The target is a DUF2577 domain-containing protein from Lysinibacillus fusiformis, possibly just one domain of it. The binder is a 124-residue nanobody.

Target sequence: MMFKERENVKSEFIVVGKVLQTAPLKVADGAEISVDEGDELIVTKTIKTLIQSGELKIDDKVLMISDNGKYAAIDKVV

Starting nanobody: QVQLQESGGGLVQAGGSLRLSCAASEHLAKMGSLGWFRQAPGKEREFVAAIILILDFPYYADSVKGRFTISRDNAKRTQYLQMSSLKPEDTAVYYCAASRRNRLGGGEETYHYWGQGTQVTVSS

A model of the two together, with the target as the first chain:
């Protein structure tokens, strides 16, 4: 497939992550990508509170937004 | 790397039904999202249906909602699009698609693997 050297590539996605660990938070985006809390993954106060209370566990699902490979974890998905 | 192959297209009368199949070369558990798109002559490829597997959550374009159903059979490594109440405007080449990521979205950029398409023709 041939196309222009560069076009605007959509880089913003709504993502459902799977919690791989909670301290520090690590979340999977599918089978191939995981991100750790830090420069590549920021978290809301809601997520921090859920971790501290033990209400966020391994294998839980979290709603995330991604932009250019950076992620924000928003809230637990039921 | 993942091969997708559509089948089940053909000619059908308006009001009729047709089930499309999409066989995958890998187990569907390795995917995050599955989708269907279609392209009518002279038009851009458009979103039809998708499912985000980790939530078992299907979603549809407004034009097909209530008439089409996406599903899958993991043992057969196959996803399906059940089409009912077909209309002439549903005439198109239908493409199945898949992504390894758990992304919501009806854009083509969500999907990394594509089939070669199967023709559906709905006559009035």
């Amino acid at each position: 497939m041939m196309f222009k050297e560069r076009e605007n590539v959509k880089s913003e996605f709504i993502v459902v992550g799977k919690v791989l660990q909670t301290a520090p938070l690590k979340v999977a985006d599918g089978a191939e990508i995981s991100v750790d809390e830090g420069d590549e993954l920021i978290v809301t106060k809601t997520i921090k509170t859920l971790i501290q209370s033990g209400e966020l566990k391994i294998d839980d699902k979290v709603l995330m937004i991604s932009d250019n490979g950076k992620y924000a974890a928003i809230d637990k998905v039921v | 790397q993942v091969q997708l192959q559509e089948s089940g297209g053909g000619l059908v009368q308006a009001g009729g039904s047709l089930r499309l199949s999409c066989a995958a070369s890998e187990h569907l558990a390795k995917m995050g999202s599955l989708g269907w798109f279609r392209q009518a002559p002279g038009k851009e490829r458009e979103f039809v249906a998708a499912i985000i597997l980790i939530l078992d959550f299907p979603y549809y374009a407004d034009s097909v909602k209530g008439r089409f159903t996406i599903s899958r059979d993991n043992a057969k490594r196959t996803q399906y699009l059940q089409m009912s109440s077909l209309k002439p405007e549903d005439t198109a080449v239908y493409y199945c698609a898949a992504s390894r990521r758990n992304r919501l979205g009806g854009g083509e950029e969500t999907y990394h693997y594509w089939g070669q398409g199967t023709q559906v023709t709905v006559s009035s």

The site spans target strand residues F13 to K18, A28, D29, K61, S66 and Y71, and loop residues K10, G30 to E32 and V77. Numbering is sequential along each chain, rather than by an antibody scheme. All structures and binding effects here are computed estimates that only experiments could confirm.

Each design edits the nanobody's binding loops (CDRs) and is compared with the template, the best sequence so far. The first template is the starting nanobody, which the model cannot place confidently on the target.

## Design 1

Problem: What does I54L/L104V, in CDR2 and CDR3, do to predicted binding?

Solution: The pair is computed to be unfavorable. Both positions stay hydrophobic while changing shape, and neither version has a reliable pose to explain the drop.

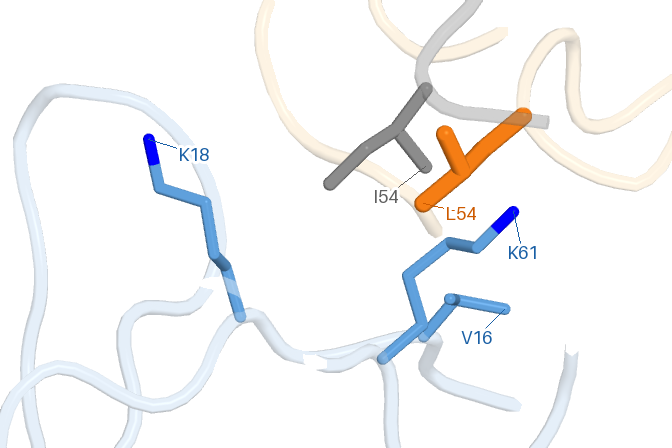
Edit I54L is shown with target V16, K18 and K61, with the old side chain gray, the new one orange and target residues blue. Throughout, dashed lines are the polar contacts of just the one model drawn; a bond that most other predictions lack is treated as absent in the text.

## Design 2

Problem: N102L/L104V replaces a polar amide and shortens a leucine in CDR3. How does it fare?

Solution: This design is less likely to bind, by the model. The loop is more hydrophobic, but its placement stays uncertain.

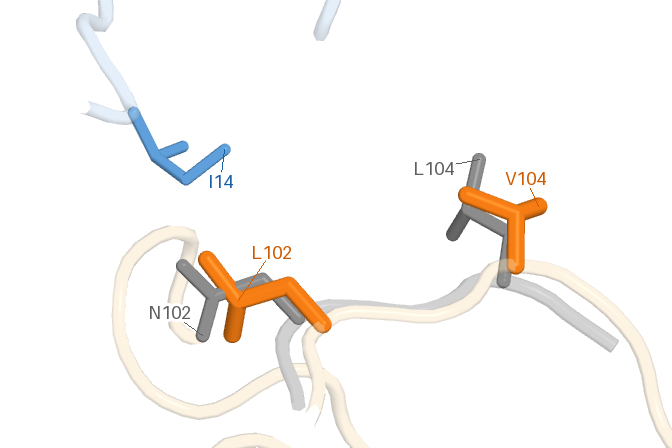
N102L/L104V is shown with target I14, the old binder laid onto the new pose.

## Design 3

Problem: What follows from I52V/R101P/L104Y, spanning CDR2 and CDR3?

Solution: The combination is computed to be unfavorable. Proline removes a charge and restricts the backbone, while tyrosine adds bulk, but without a dependable pose no edit can be blamed.

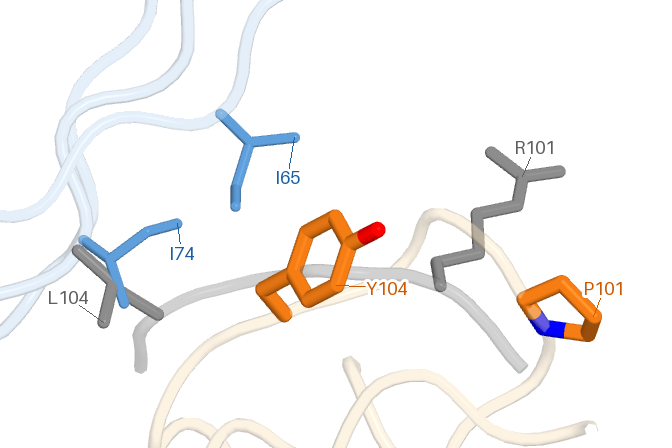
L104Y and R101P are shown with target I65 and I74, the old binder laid onto the new pose.

## Design 4

Problem: K30S/R103G/L104I removes positive charge from CDR1 and CDR3. Does that help?

Solution: By the model, binding becomes less likely. Glycine may loosen CDR3, though there are no trustworthy contacts to test that idea.

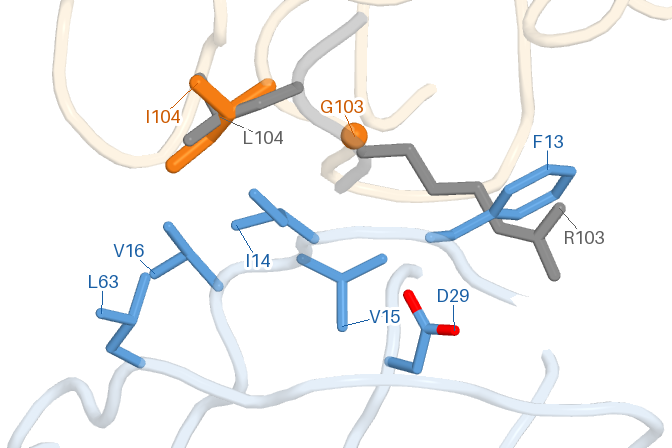
L104I and R103G are shown with target F13 to V16, D29 and L63.

## Design 5

Problem: How does CDR3 respond when N102V/E109A replaces polar side chains with small nonpolar ones?

Solution: The change is computed to be unfavorable. The pose remains unresolved, and so does the cause.

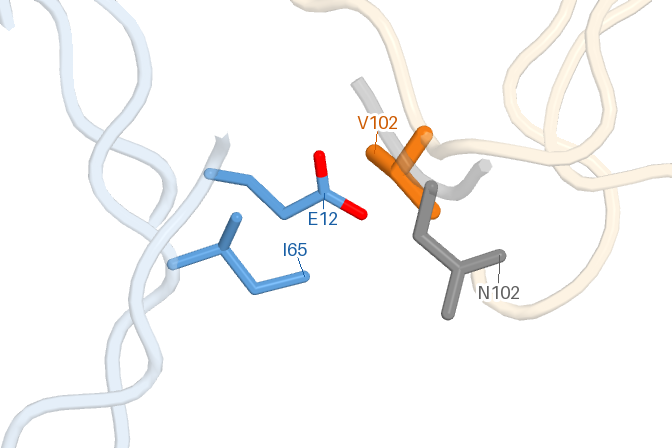
N102V is shown with target E12 and I65, the old binder laid onto the new pose.

## Design 6

Problem: R100S/N102D/L104M makes CDR3 more negative. What is the effect?

Solution: The nanobody is less likely to bind, by the model. Acidic target D29 and E32 might repel such a loop, but with no settled pose this is speculation.

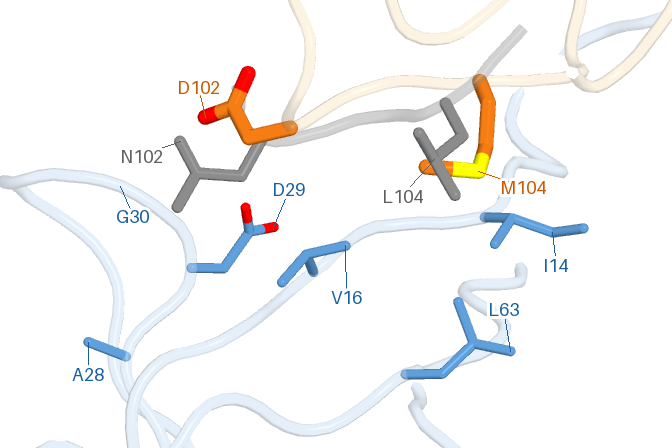
N102D and L104M are shown with target I14, V16, A28 to G30 and L63.

## Design 7

Problem: I54D/E109W/T110L puts an acid in CDR2 and hydrophobic bulk in CDR3. How does it compare?

Solution: These edits are computed to be unfavorable. Again, no clear binding arrangement emerges to explain why.

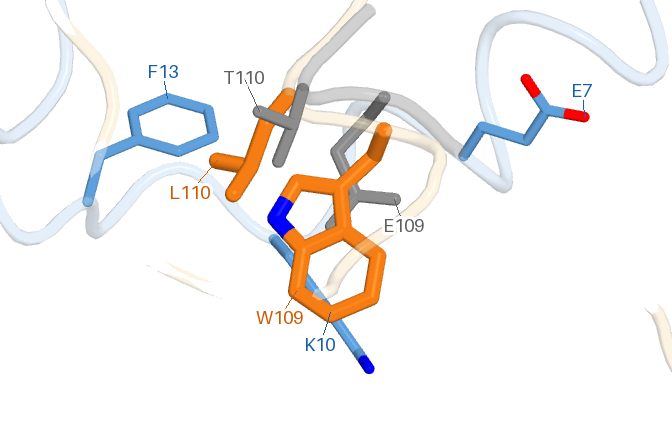
E109W and T110L are shown with target E7, K10 and F13.

## Design 8

Problem: L55I/R103I/T110A reshapes a CDR2 leucine and makes two CDR3 positions nonpolar. What happens?

Solution: The design is more likely to bind, by the model, and becomes the template. A defined pose now appears: binder I55 rests against target V16 and K61, while binder I103 and A110 meet target F13. Nonpolar side chains plausibly suit that aromatic ring, and branched isoleucine favors an extended backbone beside a strand. The credit belongs to the edits as a group.

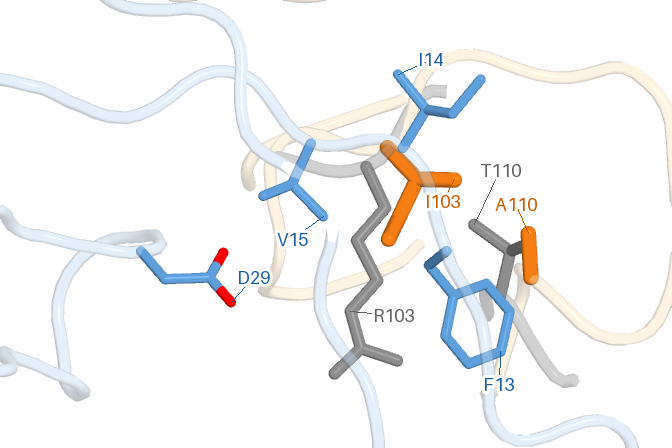
R103I and T110A are shown with target F13, I14, V15 and D29.

## Design 9

Problem: What does R100Y/N102M/E109D do to this template's CDR3?

Solution: It is computed to be strongly unfavorable, and the pose is no longer reliable. In the template, binder R100 grazes target G30 to E32, and binder E109 lies against target K10 and F13. Binder N102 pairs backbones with target V16 and makes a further hydrogen bond to its backbone. Methionine lacks the amide, tyrosine lacks the charge and aspartate has less reach, so any of them could contribute.

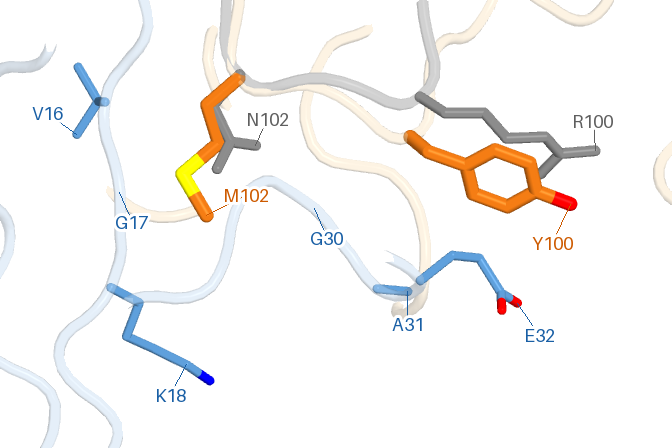
N102M and R100Y are shown with target V16 to K18 and G30 to E32.

## Design 10

Problem: Does P58T/G107A, loosening CDR2 and stiffening CDR3, make a difference?

Solution: The pair is computed to be about neutral, so the template stays. Binder position 58 makes no lasting contact either way. Binder A107 newly touches target K10, but binder N102 loses its additional hydrogen bond to target V16. These changes may offset each other.

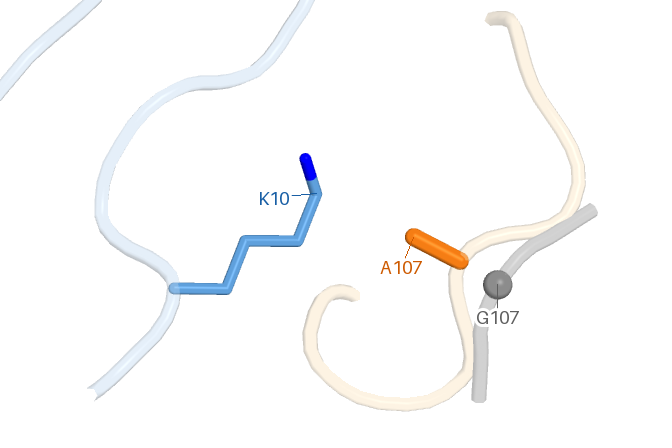
G107A is shown with target K10.

## Design 11

Problem: How does the nanobody take I52P/R101T, in CDR2 and CDR3?

Solution: It is far less likely to bind, by the model, and cannot be placed with confidence. Binder I52 had leaned on target V16, while binder R101 formed a salt bridge with target D29 and a hydrogen bond with target S66. Threonine is too short and neutral to replace arginine there, and proline may distort CDR2.

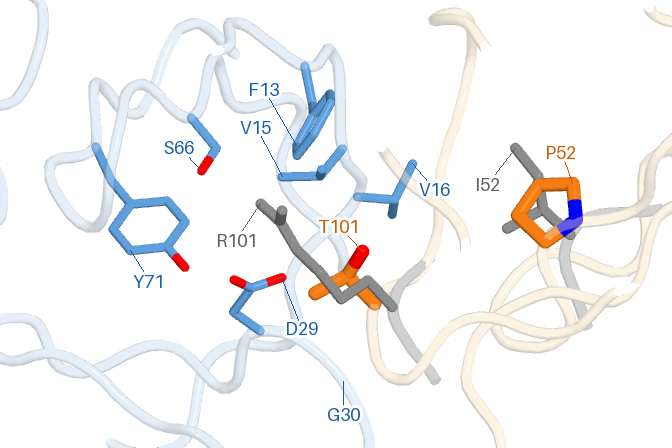
R101T and I52P are shown with target F13, V15, V16, D29, G30, S66 and Y71.

## Design 12

Problem: I54L/E109G rebranches a CDR2 side chain and removes one from CDR3. What results?

Solution: Binding is less likely, by the model. Binder L54 keeps isoleucine's contacts with target V16 and K61 and adds G17 and K18. However, binder G109 only brushes target F13 and gives up glutamate's contact with target K10. Losing that packing, and an acid near a lysine, may outweigh the gain.

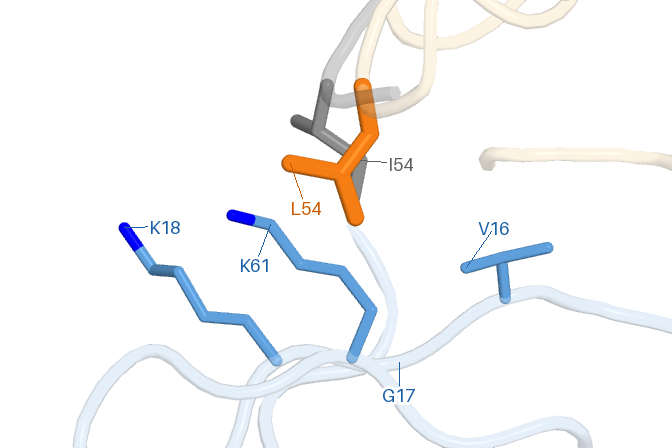
I54L is shown with target V16, G17, K18 and K61.

## Design 13

Problem: What comes of K30R/S99N/L104I, conservative edits in CDR1 and CDR3?

Solution: The design is about as likely to bind as the template, by the model, and is not kept. Binder positions 30 and 99 have no persistent target contact before or after. Binder I104 retains leucine's packing and backbone hydrogen bond with target I14, and also reaches target V16. Either side chain seems compatible with that backbone pairing.

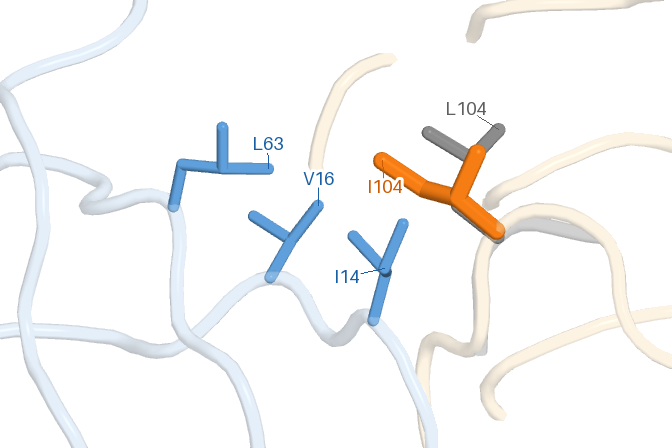
L104I is shown with target I14, V16 and L63.

## Design 14

Problem: I52L/I55F keeps CDR2 hydrophobic but alters its shape. How does it do?

Solution: The pair is computed to be highly unfavorable, leaving no dependable pose. Both binder isoleucines had pressed on target V16, with I55 also meeting target K61. This spot may suit compact side chains that branch near the backbone better than leucine or a ring.

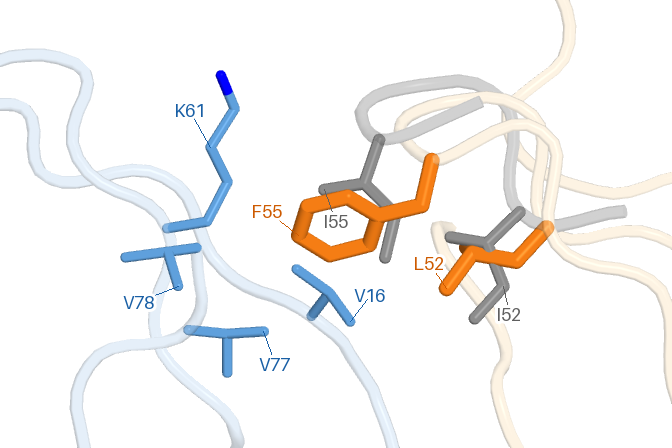
I55F and I52L are shown with target V16, K61, V77 and V78.

## Design 15

Problem: I52V/S99N trims a CDR2 side chain and enlarges one in CDR3. What is the outcome?

Solution: This design is more likely to bind, by the model, and becomes the template. Binder V52 still contacts target V16, and position 99 still has no stable partner. Elsewhere, binder N102 gains a hydrogen bond with target D29 involving the backbone. Valine may let the loops settle closer, although neither edit is tested alone.

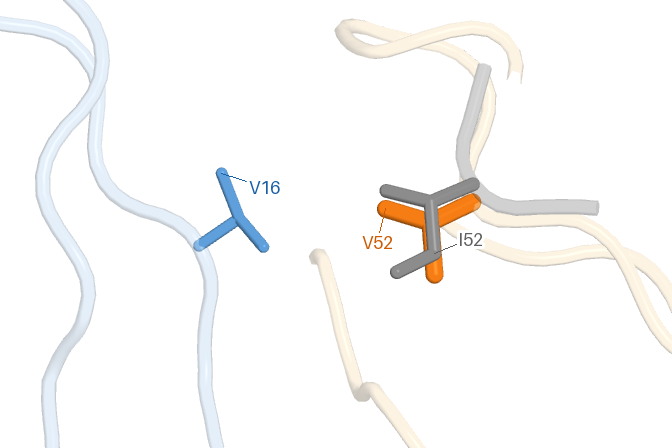
I52V is shown with target V16.

## Design 16

Problem: What does I54W/Y111F do, adding a large ring to CDR2 and removing a hydroxyl from CDR3?

Solution: It is computed to be favorable and gives a new template. Binder W54 keeps the contacts with target V16 and K61 and spreads onto G17, K18, A28 and G30. Binder position 111 makes no regular contact in either form. Meanwhile, binder R101 leaves target I33, and binder N102 loses its hydrogen bond with target D29 and its additional one with V16.

A flat ring can lie across glycines, alanine and lysine stems, which may repay those losses. An indirect contribution from Y111F remains possible.

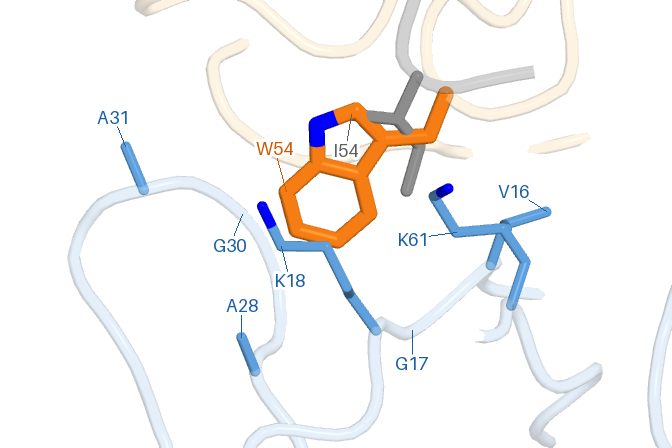
I54W is shown with target V16 to K18, A28, G30, A31 and K61.

## Design 17

Problem: How does W54M/I55Y/E109I, in CDR2 and CDR3, compare with this template?

Solution: The nanobody is much less likely to bind, by the model, and its pose becomes uncertain. Methionine lacks the broad face that binder W54 lays on the target. Tyrosine may crowd the spot where binder I55 meets target V16, K61 and V77, and binder I109 offers no negative charge beside target K10. Their shares cannot be separated.

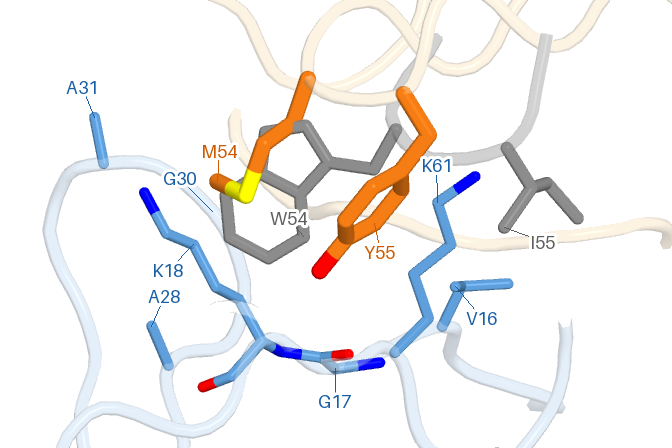
W54M and I55Y are shown with target V16 to K18, A28, G30, A31 and K61.

## Design 18

Problem: What is the effect of K30S/L104I/G106K, in CDR1 and CDR3?

Solution: The set is computed to be roughly neutral, and the template stands. Binder position 30 only skims target A31 either way, and 106 has no lasting contact. Binder I104 again keeps the pairing with target I14 and adds contact with target V16, without a clear benefit.

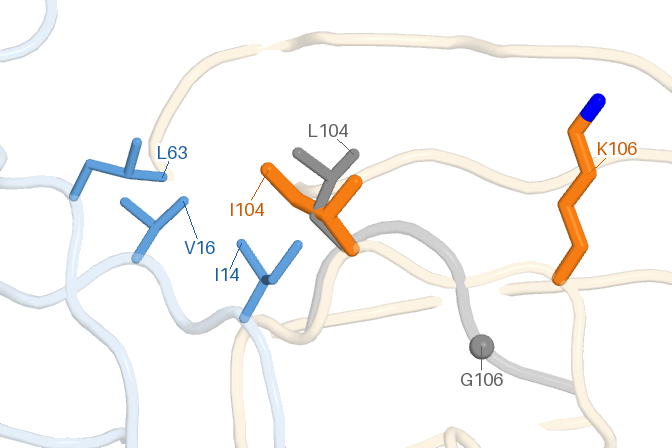
L104I and G106K are shown with target I14, V16 and L63.

## What the target favors

Design 16 is the best overall, carrying I52V/I54W/L55I/S99N/R103I/T110A/Y111F. By the model, it is far more likely to bind than the starting nanobody, though its predicted interface is only moderately confident.

Final sequence: QVQLQESGGGLVQAGGSLRLSCAASEHLAKMGSLGWFRQAPGKEREFVAAIVLWIDFPYYADSVKGRFTISRDNAKRTQYLQMSSLKPEDTAVYYCAANRRNILGGGEEAFHYWGQGTQVTVSS

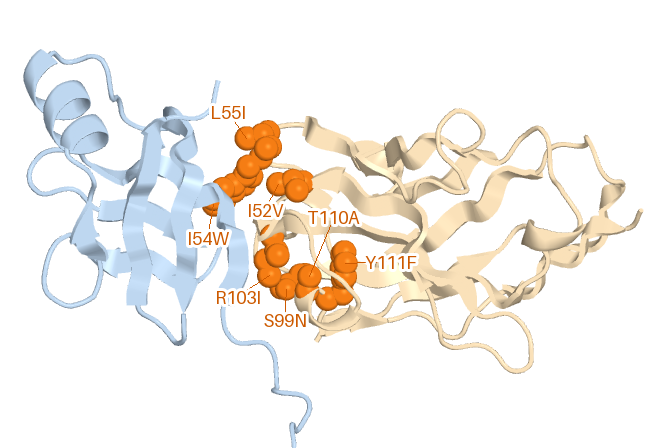
The final complex shows the target in pale blue and the binder in pale orange, with side chains that differ from the start as orange spheres.

The predictions favor a CDR3 that runs along the target strand, with binder N102 and L104 bonding backbone to backbone with target V16 and I14. Leucine and isoleucine both appear acceptable at 104. Around target V16, they favor compact, branched binder residues at 52 and 55 and a broad tryptophan at 54, while binder I103 covers target F13.

Complementary charges flank this hydrophobic center. Binder R100 and R101 form salt bridges with target E32 and D29, and binder E109 lies against target K10 and F13.

The predictions discourage proline at binder 52 or 101, aromatic rings at 55, and replacing R100, R101, N102 or E109. Each warning comes from combined edits, so these are patterns to test one position at a time.